Client: A lone tryptophan sits on a strand in the site I'm interested in, on a YbaB/EbfC family DNA-binding protein from Rhodococcus.

The target is: MLEDVMAGLGEVTAEAMSVDGRVWVQVDGGGGMIALHLAESACRLEAAELSAAILATAHEAARIAARKRDRLLSDLRESFR

My starting nanobody is: EVQLVESGGGVVQPGGSLRLSCAASGFDFNFQSIYWYRQAAGIERELIASIDSTGFTDYVDSVKGRFTISRDNSENTMYLQMNSLRAEDTGLYYCAARPPNPPRSWDGFAYWGQGTLVTVSS

Structure prediction before any mutation:
Amino acid sequence: MLEDVMAGLGEVTAEAMSVDGRVWVQVDGGGGMIALHLAESACRLEAAELSAAILATAHEAARIAARKRDRLLSDLRESFR
Amino acid sequence: EVQLVESGGGVVQPGGSLRLSCAASGFDFNFQSIYWYRQAAGIERELIASIDSTGFTDYVDSVKGRFTISRDNSENTMYLQMNSLRAEDTGLYYCAARPPNPPRSWDGFAYWGQGTLVTVSS
């Protein structure tokens, strides 16, 4: 039980796409970026605009990863009842 | 060949409901996140909802509590149930996915449908 939850926490990943669909980010359970993919049309963005889109997308993926992690921890708490 | 086809759009009065569908062919939804976007006239497309391969759903605040995303992997179809519709929900609604075997990284990672139009007007 505890070992299964700890293994599950280590396997959490999440992903998000930018609002315009040109940026895709995958993160690990701690919110660290593990993959970044850009559509060809993203190359037309100004550098600052592209950087902002990447950052916003990575934050969204991290938020989702945190929600997944919280669900696993909630399941663990229930298992100690 | 990968295709996404949206359907279910239409004209409804404020407070009404619609259910949108996104049918996929050429790949299996099983292992990827699927997304709903919308685009109002003169505004950039915005992400409104997502569902991942485990069934976790996420929503932007403007639709949370009114919209529900779901998936039927046996039908390779995603749905967006839209309740309590408002005039500001008017727009073209797209589904998008990044399937397990996408094209090369710089070539575009989202497969897009053509969109289905939702009009909320009295």

Consultant: That is the target's W24, flanked by M17 and H37, with a helix nearby carrying basic R63, R67, K68 and R71. Every structure and binding outcome here is computed, not measured.

Client: What about S33->E + Y35->F + F56->W + R98->S in the nanobody? In order, these touch the target's E15, M17, basic helix and W24.

Consultant: That is expected to reduce affinity. No reliable binding arrangement emerges, so the cause is uncertain, though E33 may repel the target's E15.

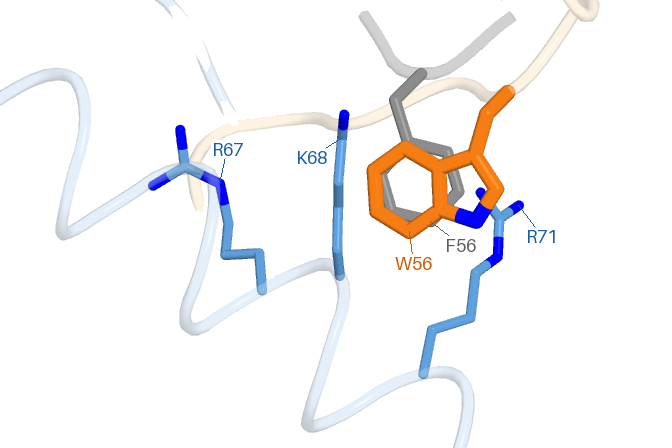
F56->W beside target R67, K68 and R71, with the old side chain gray, the new one orange and target residues blue. The close-ups each come from a single predicted structure, whose polar contacts are dashed; the text follows the consensus of the predictions, so the two can differ.

Client: And D58->Y + Y59->R + R98->G + G108->F? D58 pairs with target R67, R98 lies against target W24, G108 grazes target A39 and E40, and Y59 has no lasting partner.

Consultant: Expect reduced affinity. The mutant cannot be placed reliably; removing both a salt bridge and tryptophan packing may be responsible.

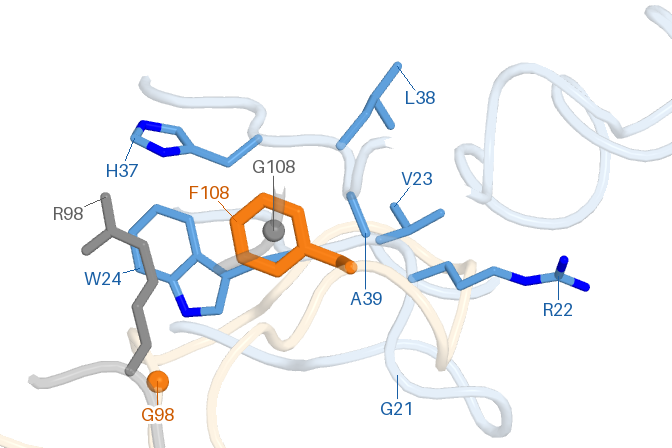
G108->F and R98->G overlaid on the earlier pose, near target W24, H37 and A39.

Client: Take R98->I + G108->F + F109->T, then. Besides those R98 and G108 contacts, F109 rests on target H37, L38 and A39.

Consultant: Predicted affinity is about the same, so the starting design stays. T109 loses contact, while I98 meets target M17 and W24, and F108 covers target W24, H37 and A39. The new ring may compensate for the old.

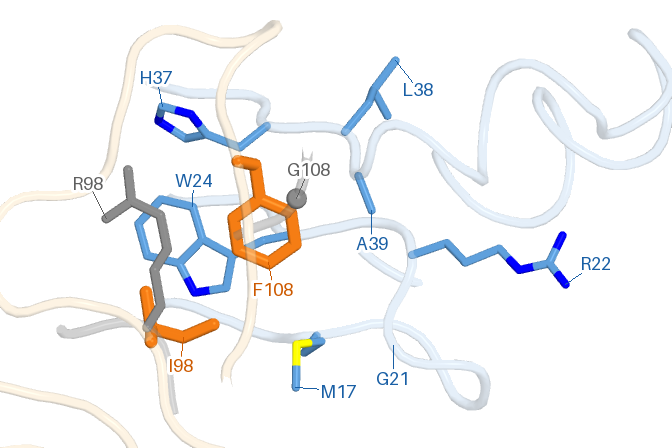
G108->F and R98->I with target M17, W24, H37 and A39.

Client: How about Y35->R + R98->S + D107->Y + G108->I? Y35 and R98 touch target M17 and W24; the others lie near target E40.

Consultant: Affinity is expected to fall, with no dependable model of the complex. Arginine may be a poor partner for nonpolar methionine.

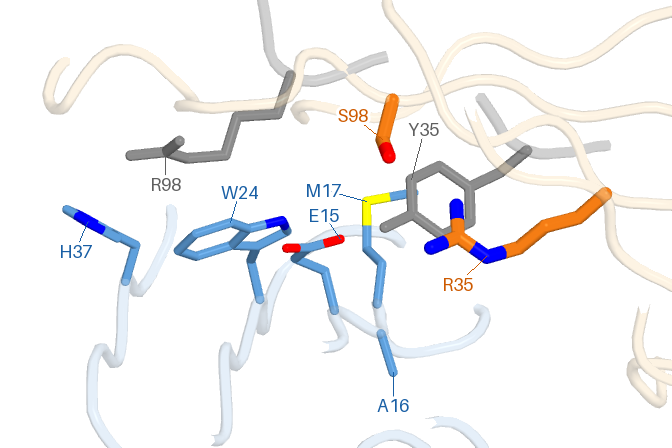
Y35->R and R98->S near target E15, M17 and W24.

Client: S33->R + S50->D + D107->G + G108->Y? S33 hydrogen-bonds to target E15, S50 lacks a regular partner, and D107 and G108 neighbor target E40.

Consultant: These changes are expected to reduce affinity. Arginine might complement the target's E15, but the geometry is unresolved, leaving the loss unexplained.

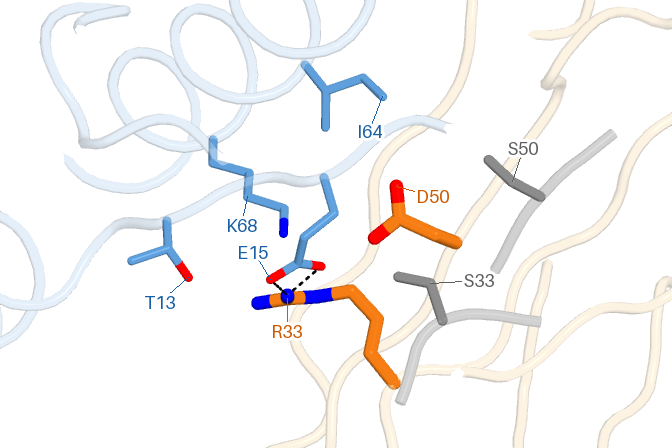
S33->R and S50->D with target T13, E15, I64 and K68.

Client: What of D58->W + D107->V + F109->V, at the salt bridge to target R67, beside its E40, and against its H37 to A39?

Consultant: Reduced affinity is predicted, without a settled pose. The bridging charge disappears, and valine may be too small to replace the ring.

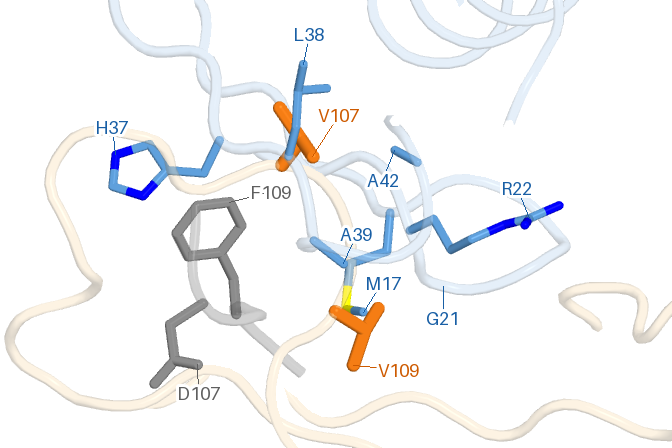
F109->V and D107->V overlaid on the earlier pose, near target H37, L38 and A39.

Client: Consider Y35->K + F56->D, replacing rings against target M17 and the basic helix.

Consultant: The pair is expected to reduce affinity. Its placement is uncertain, but charge probably cannot substitute for broad aromatic packing.

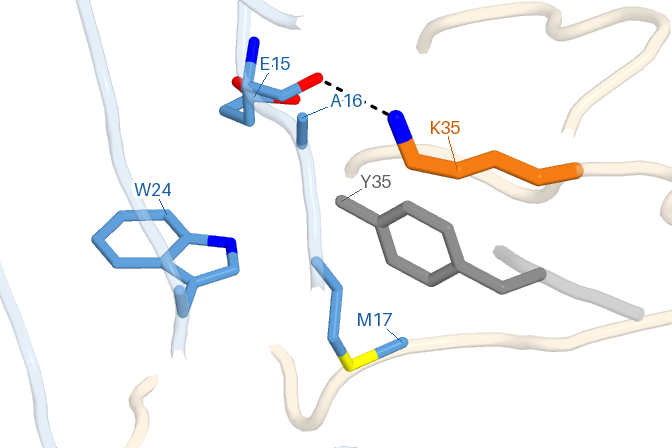
Y35->K near target E15, M17 and W24.

Client: And Y35->R + D52->P + W106->Y + F109->W? Y35 touches target M17, D52 pairs with target K68, and W106 skims the target's L38 and A39, where F109 packs.

Consultant: Modelled affinity drops, and no clear arrangement appears. Losing the salt bridge could contribute, though no change is isolated.

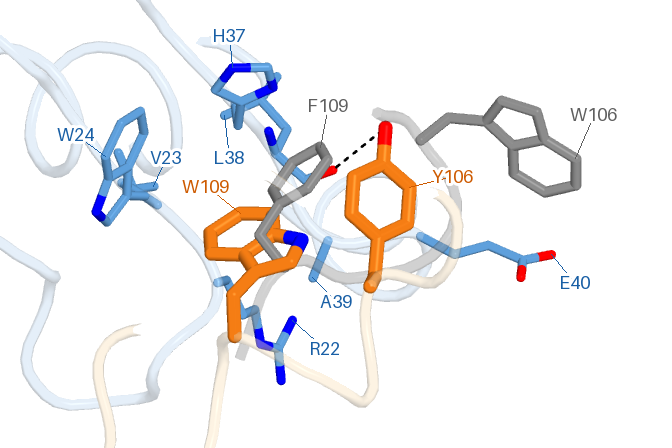
F109->W and W106->Y with target W24, H37, L38 and A39.

Client: D58->P + W106->H alters the partner of target R67 and that light touch on target L38 and A39.

Consultant: It is expected to reduce affinity. New contacts are unclear, but proline cannot form a salt bridge, which may matter.

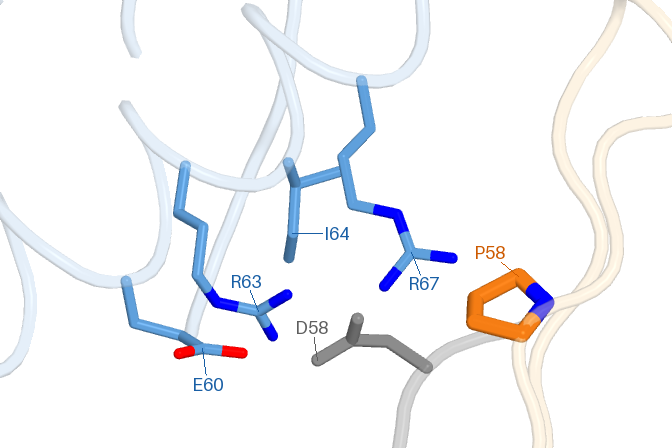
D58->P beside target E60, R63, I64 and R67.

Client: What about S53->I + D58->Y + W106->G + D107->E? S53 has no stable contact; the others sit by target R67, L38 and E40, respectively.

Consultant: The prediction is reduced affinity, with no trustworthy pose. Removing D58's charge is again a plausible cause.

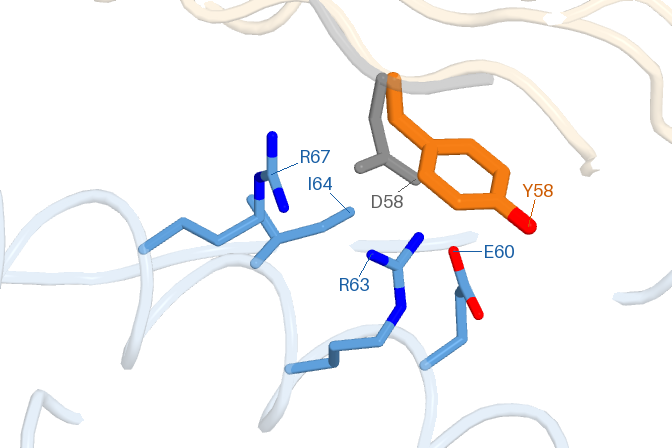
D58->Y overlaid on the earlier pose, with target E60, R63, I64 and R67.

Client: S33->T + F56->L + G108->R? These meet the target's E15, its basic helix and, faintly, its A39 and E40.

Consultant: Together they are expected to reduce affinity. The complex is poorly defined; perhaps leucine covers the helix less well than phenylalanine.

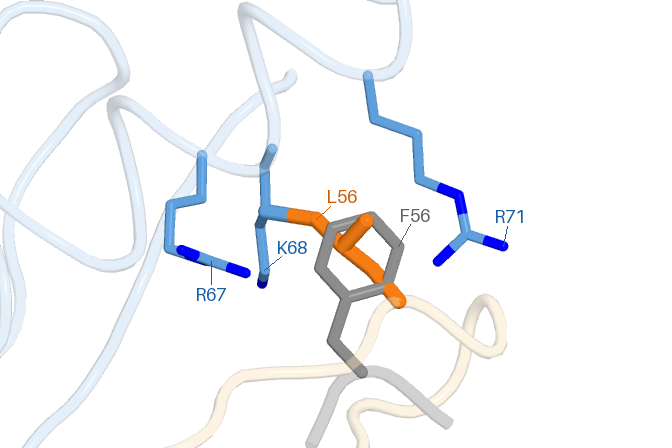
F56->L against target R67, K68 and R71.

Client: How about T54->D + T57->P + Y59->F + W106->G? W106 brushes target L38 and A39; the rest have no steady partners.

Consultant: This mutant is expected to enhance affinity and becomes the best design so far. P57's backbone hydrogen-bonds to target R67 and D54 just reaches target K68, while F59 and G106 make no lasting contact. Elsewhere, Y35 hydrogen-bonds to target E15, framework Y37 meets target G21, and L47 bonds backbone to backbone with target V19, though A110 leaves target M17. Proline may steady CDR2, and shedding tryptophan may let the nanobody settle closer.

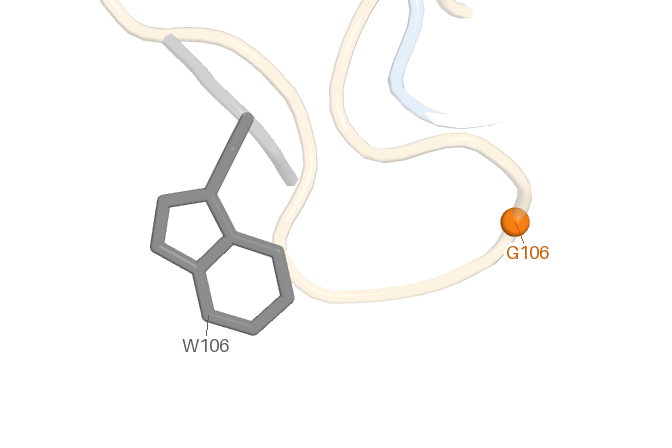
W106->G, with the old binder overlaid on the new pose.

Client: From there, Y35->L + F56->Y + D58->Y + F109->T? Y35 touches target E15 and M17, F56 lines the helix, D58 bridges to target R63 and R67, and F109 spans the patch around target W24.

Consultant: Expect greatly reduced affinity, with no reliable placement. Several anchors probably go together, and this time no F108 can cover for F109.

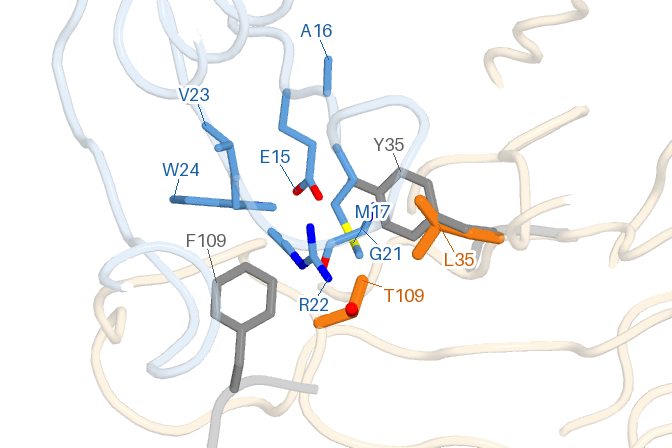
F109->T and Y35->L overlaid on the earlier pose, near target E15, M17 and W24.

Client: And D58->F + R98->F? D58 holds those arginines; R98 lies on target W24 and hydrogen-bonds to target H37.

Consultant: That is expected to reduce affinity sharply. The pose is unresolved, but phenylalanine can supply neither polar interaction, a likely reason.

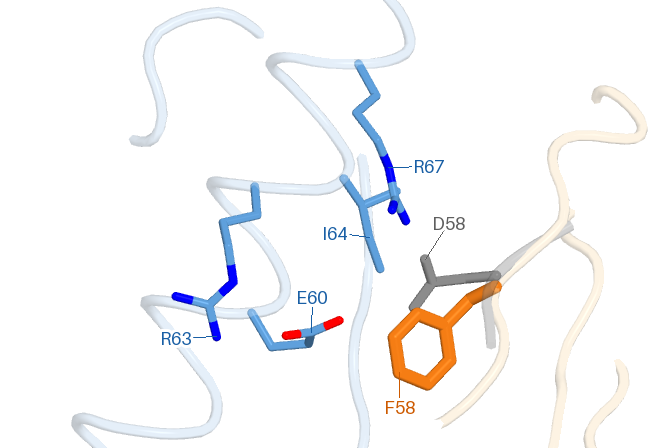
D58->F with target E60, R63, I64 and R67.

Client: What of D107->P + F109->M? D107 touches target A39 and bonds to target E40's backbone; F109 covers the tryptophan patch.

Consultant: Predicted affinity declines. P107 only skims target A39 to S41, M109 keeps target H37 to A39 but misses M17 and R22 to W24, and L47 releases target V19. Proline lacks a backbone NH, and methionine probably underfills the patch.

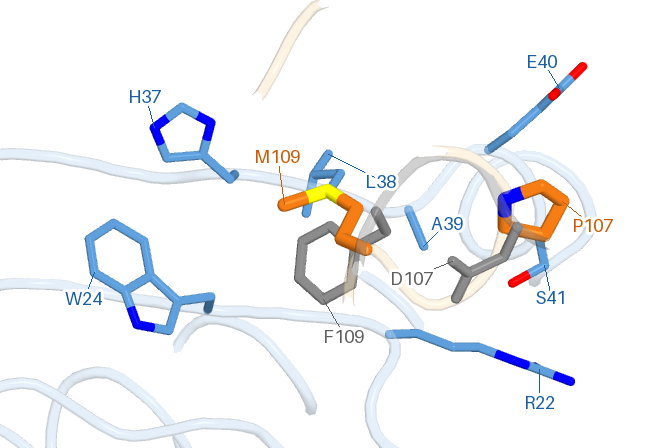
F109->M and D107->P near target W24, H37, A39 and E40.

Client: N30->R + G55->D + F59->Y? None consistently touches the target.

Consultant: Enhanced affinity is expected, so these carry forward. D55 grazes target R71, R30 and the restored Y59 remain without partners, and Y37 gains a hydrogen bond to target G21's backbone. Extra negative charge near the basic helix may help.

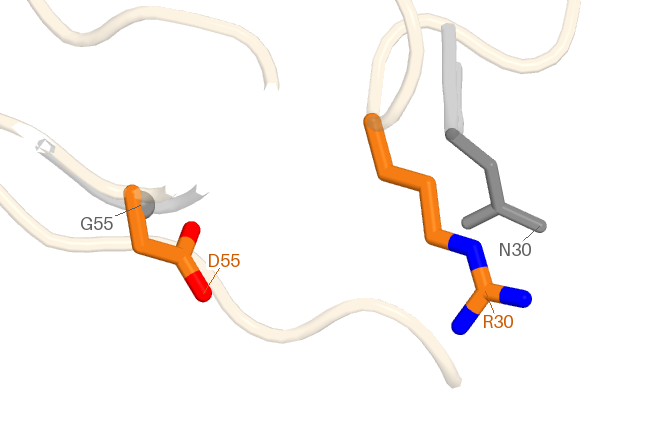
G55->D and N30->R on the nanobody.

Client: And I34->L + G108->P, neither currently in steady contact?

Consultant: The pair is expected to enhance affinity, making this the best design so far. Neither engages the target, but N101 now rests on target W24 and hydrogen-bonds to target Q26 and H37. D107 loses target A39 and E40, and S33 its packing against target E15. Proline may reshape CDR3, although L34 could contribute.

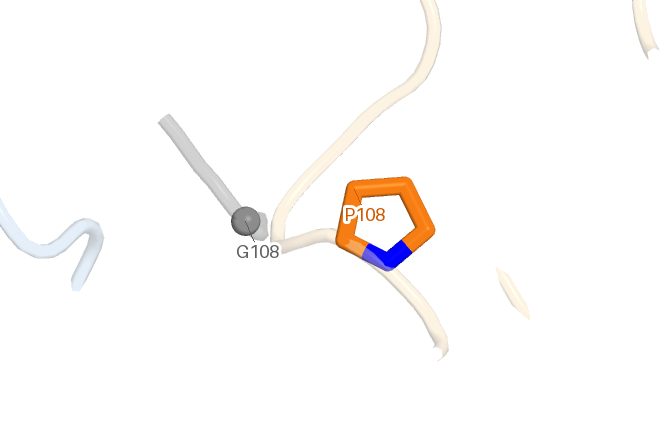
G108->P in the nanobody's CDR3.

Client: How about D58->Y + N101->W + P103->N + A110->M? D58 and N101 have the partners you describe, P103 rests on target H37, and A110 brushes target M17.

Consultant: This is expected to reduce affinity. Y58 packs against target E60 and I64, W101 against target W24, A35 and H37, and M110 against target M17; N103 hydrogen-bonds to target H37. Those gains apparently cannot repay D58's lost salt bridges and the hydrogen bonds lost at N101 and P57.

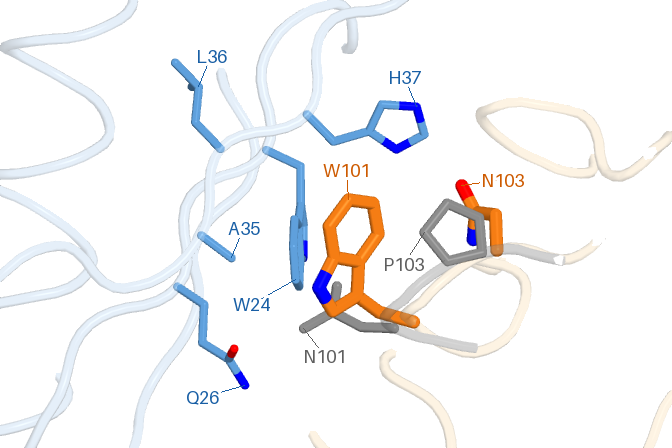
N101->W and P103->N with target W24, Q26, A35 and H37.

Client: Which design is best overall?

Consultant: The one carrying N30->R + I34->L + T54->D + G55->D + T57->P + W106->G + G108->P, which together are expected to enhance affinity greatly over the start: EVQLVESGGGVVQPGGSLRLSCAASGFDFRFQSLYWYRQAAGIERELIASIDSDDFPDYVDSVKGRFTISRDNSENTMYLQMNSLRAEDTGLYYCAARPPNPPRSGDPFAYWGQGTLVTVSS

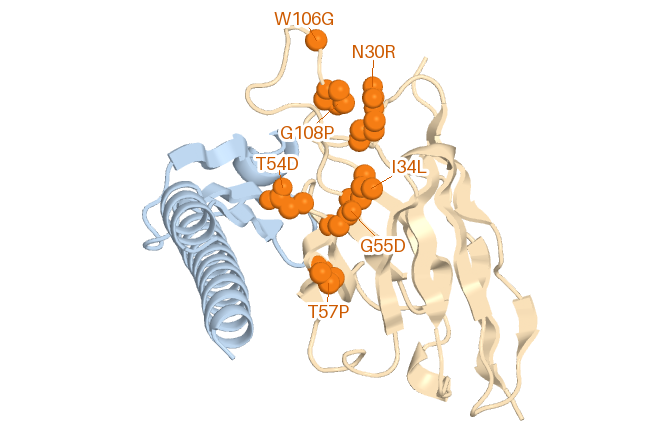
The final complex, target pale blue and binder pale orange, with side chains differing from the start as orange spheres.

Client: So what does this target want?

Consultant: Around the target's M17, W24 and H37, the predictions favor an aromatic ring, F109, supported by R98's long side chain, P103 and hydrogen-bonding N101. Along the basic helix they favor F56's ring among acids: D52 and D54 for target K68, and D58 for target R63 and R67, despite its nearby E60. Hydroxyls on S33 and Y35 serve target E15, while Y37 and L47's backbone hold the target's S18 to G21 loop.

They disfavor replacing Y35, F56 or D58, or shrinking F109 without another ring nearby, though each of those changes comes bundled with others. The predicted gains come from keeping these anchors and adjusting their surroundings, with acids near the helix and prolines that may steady the loops.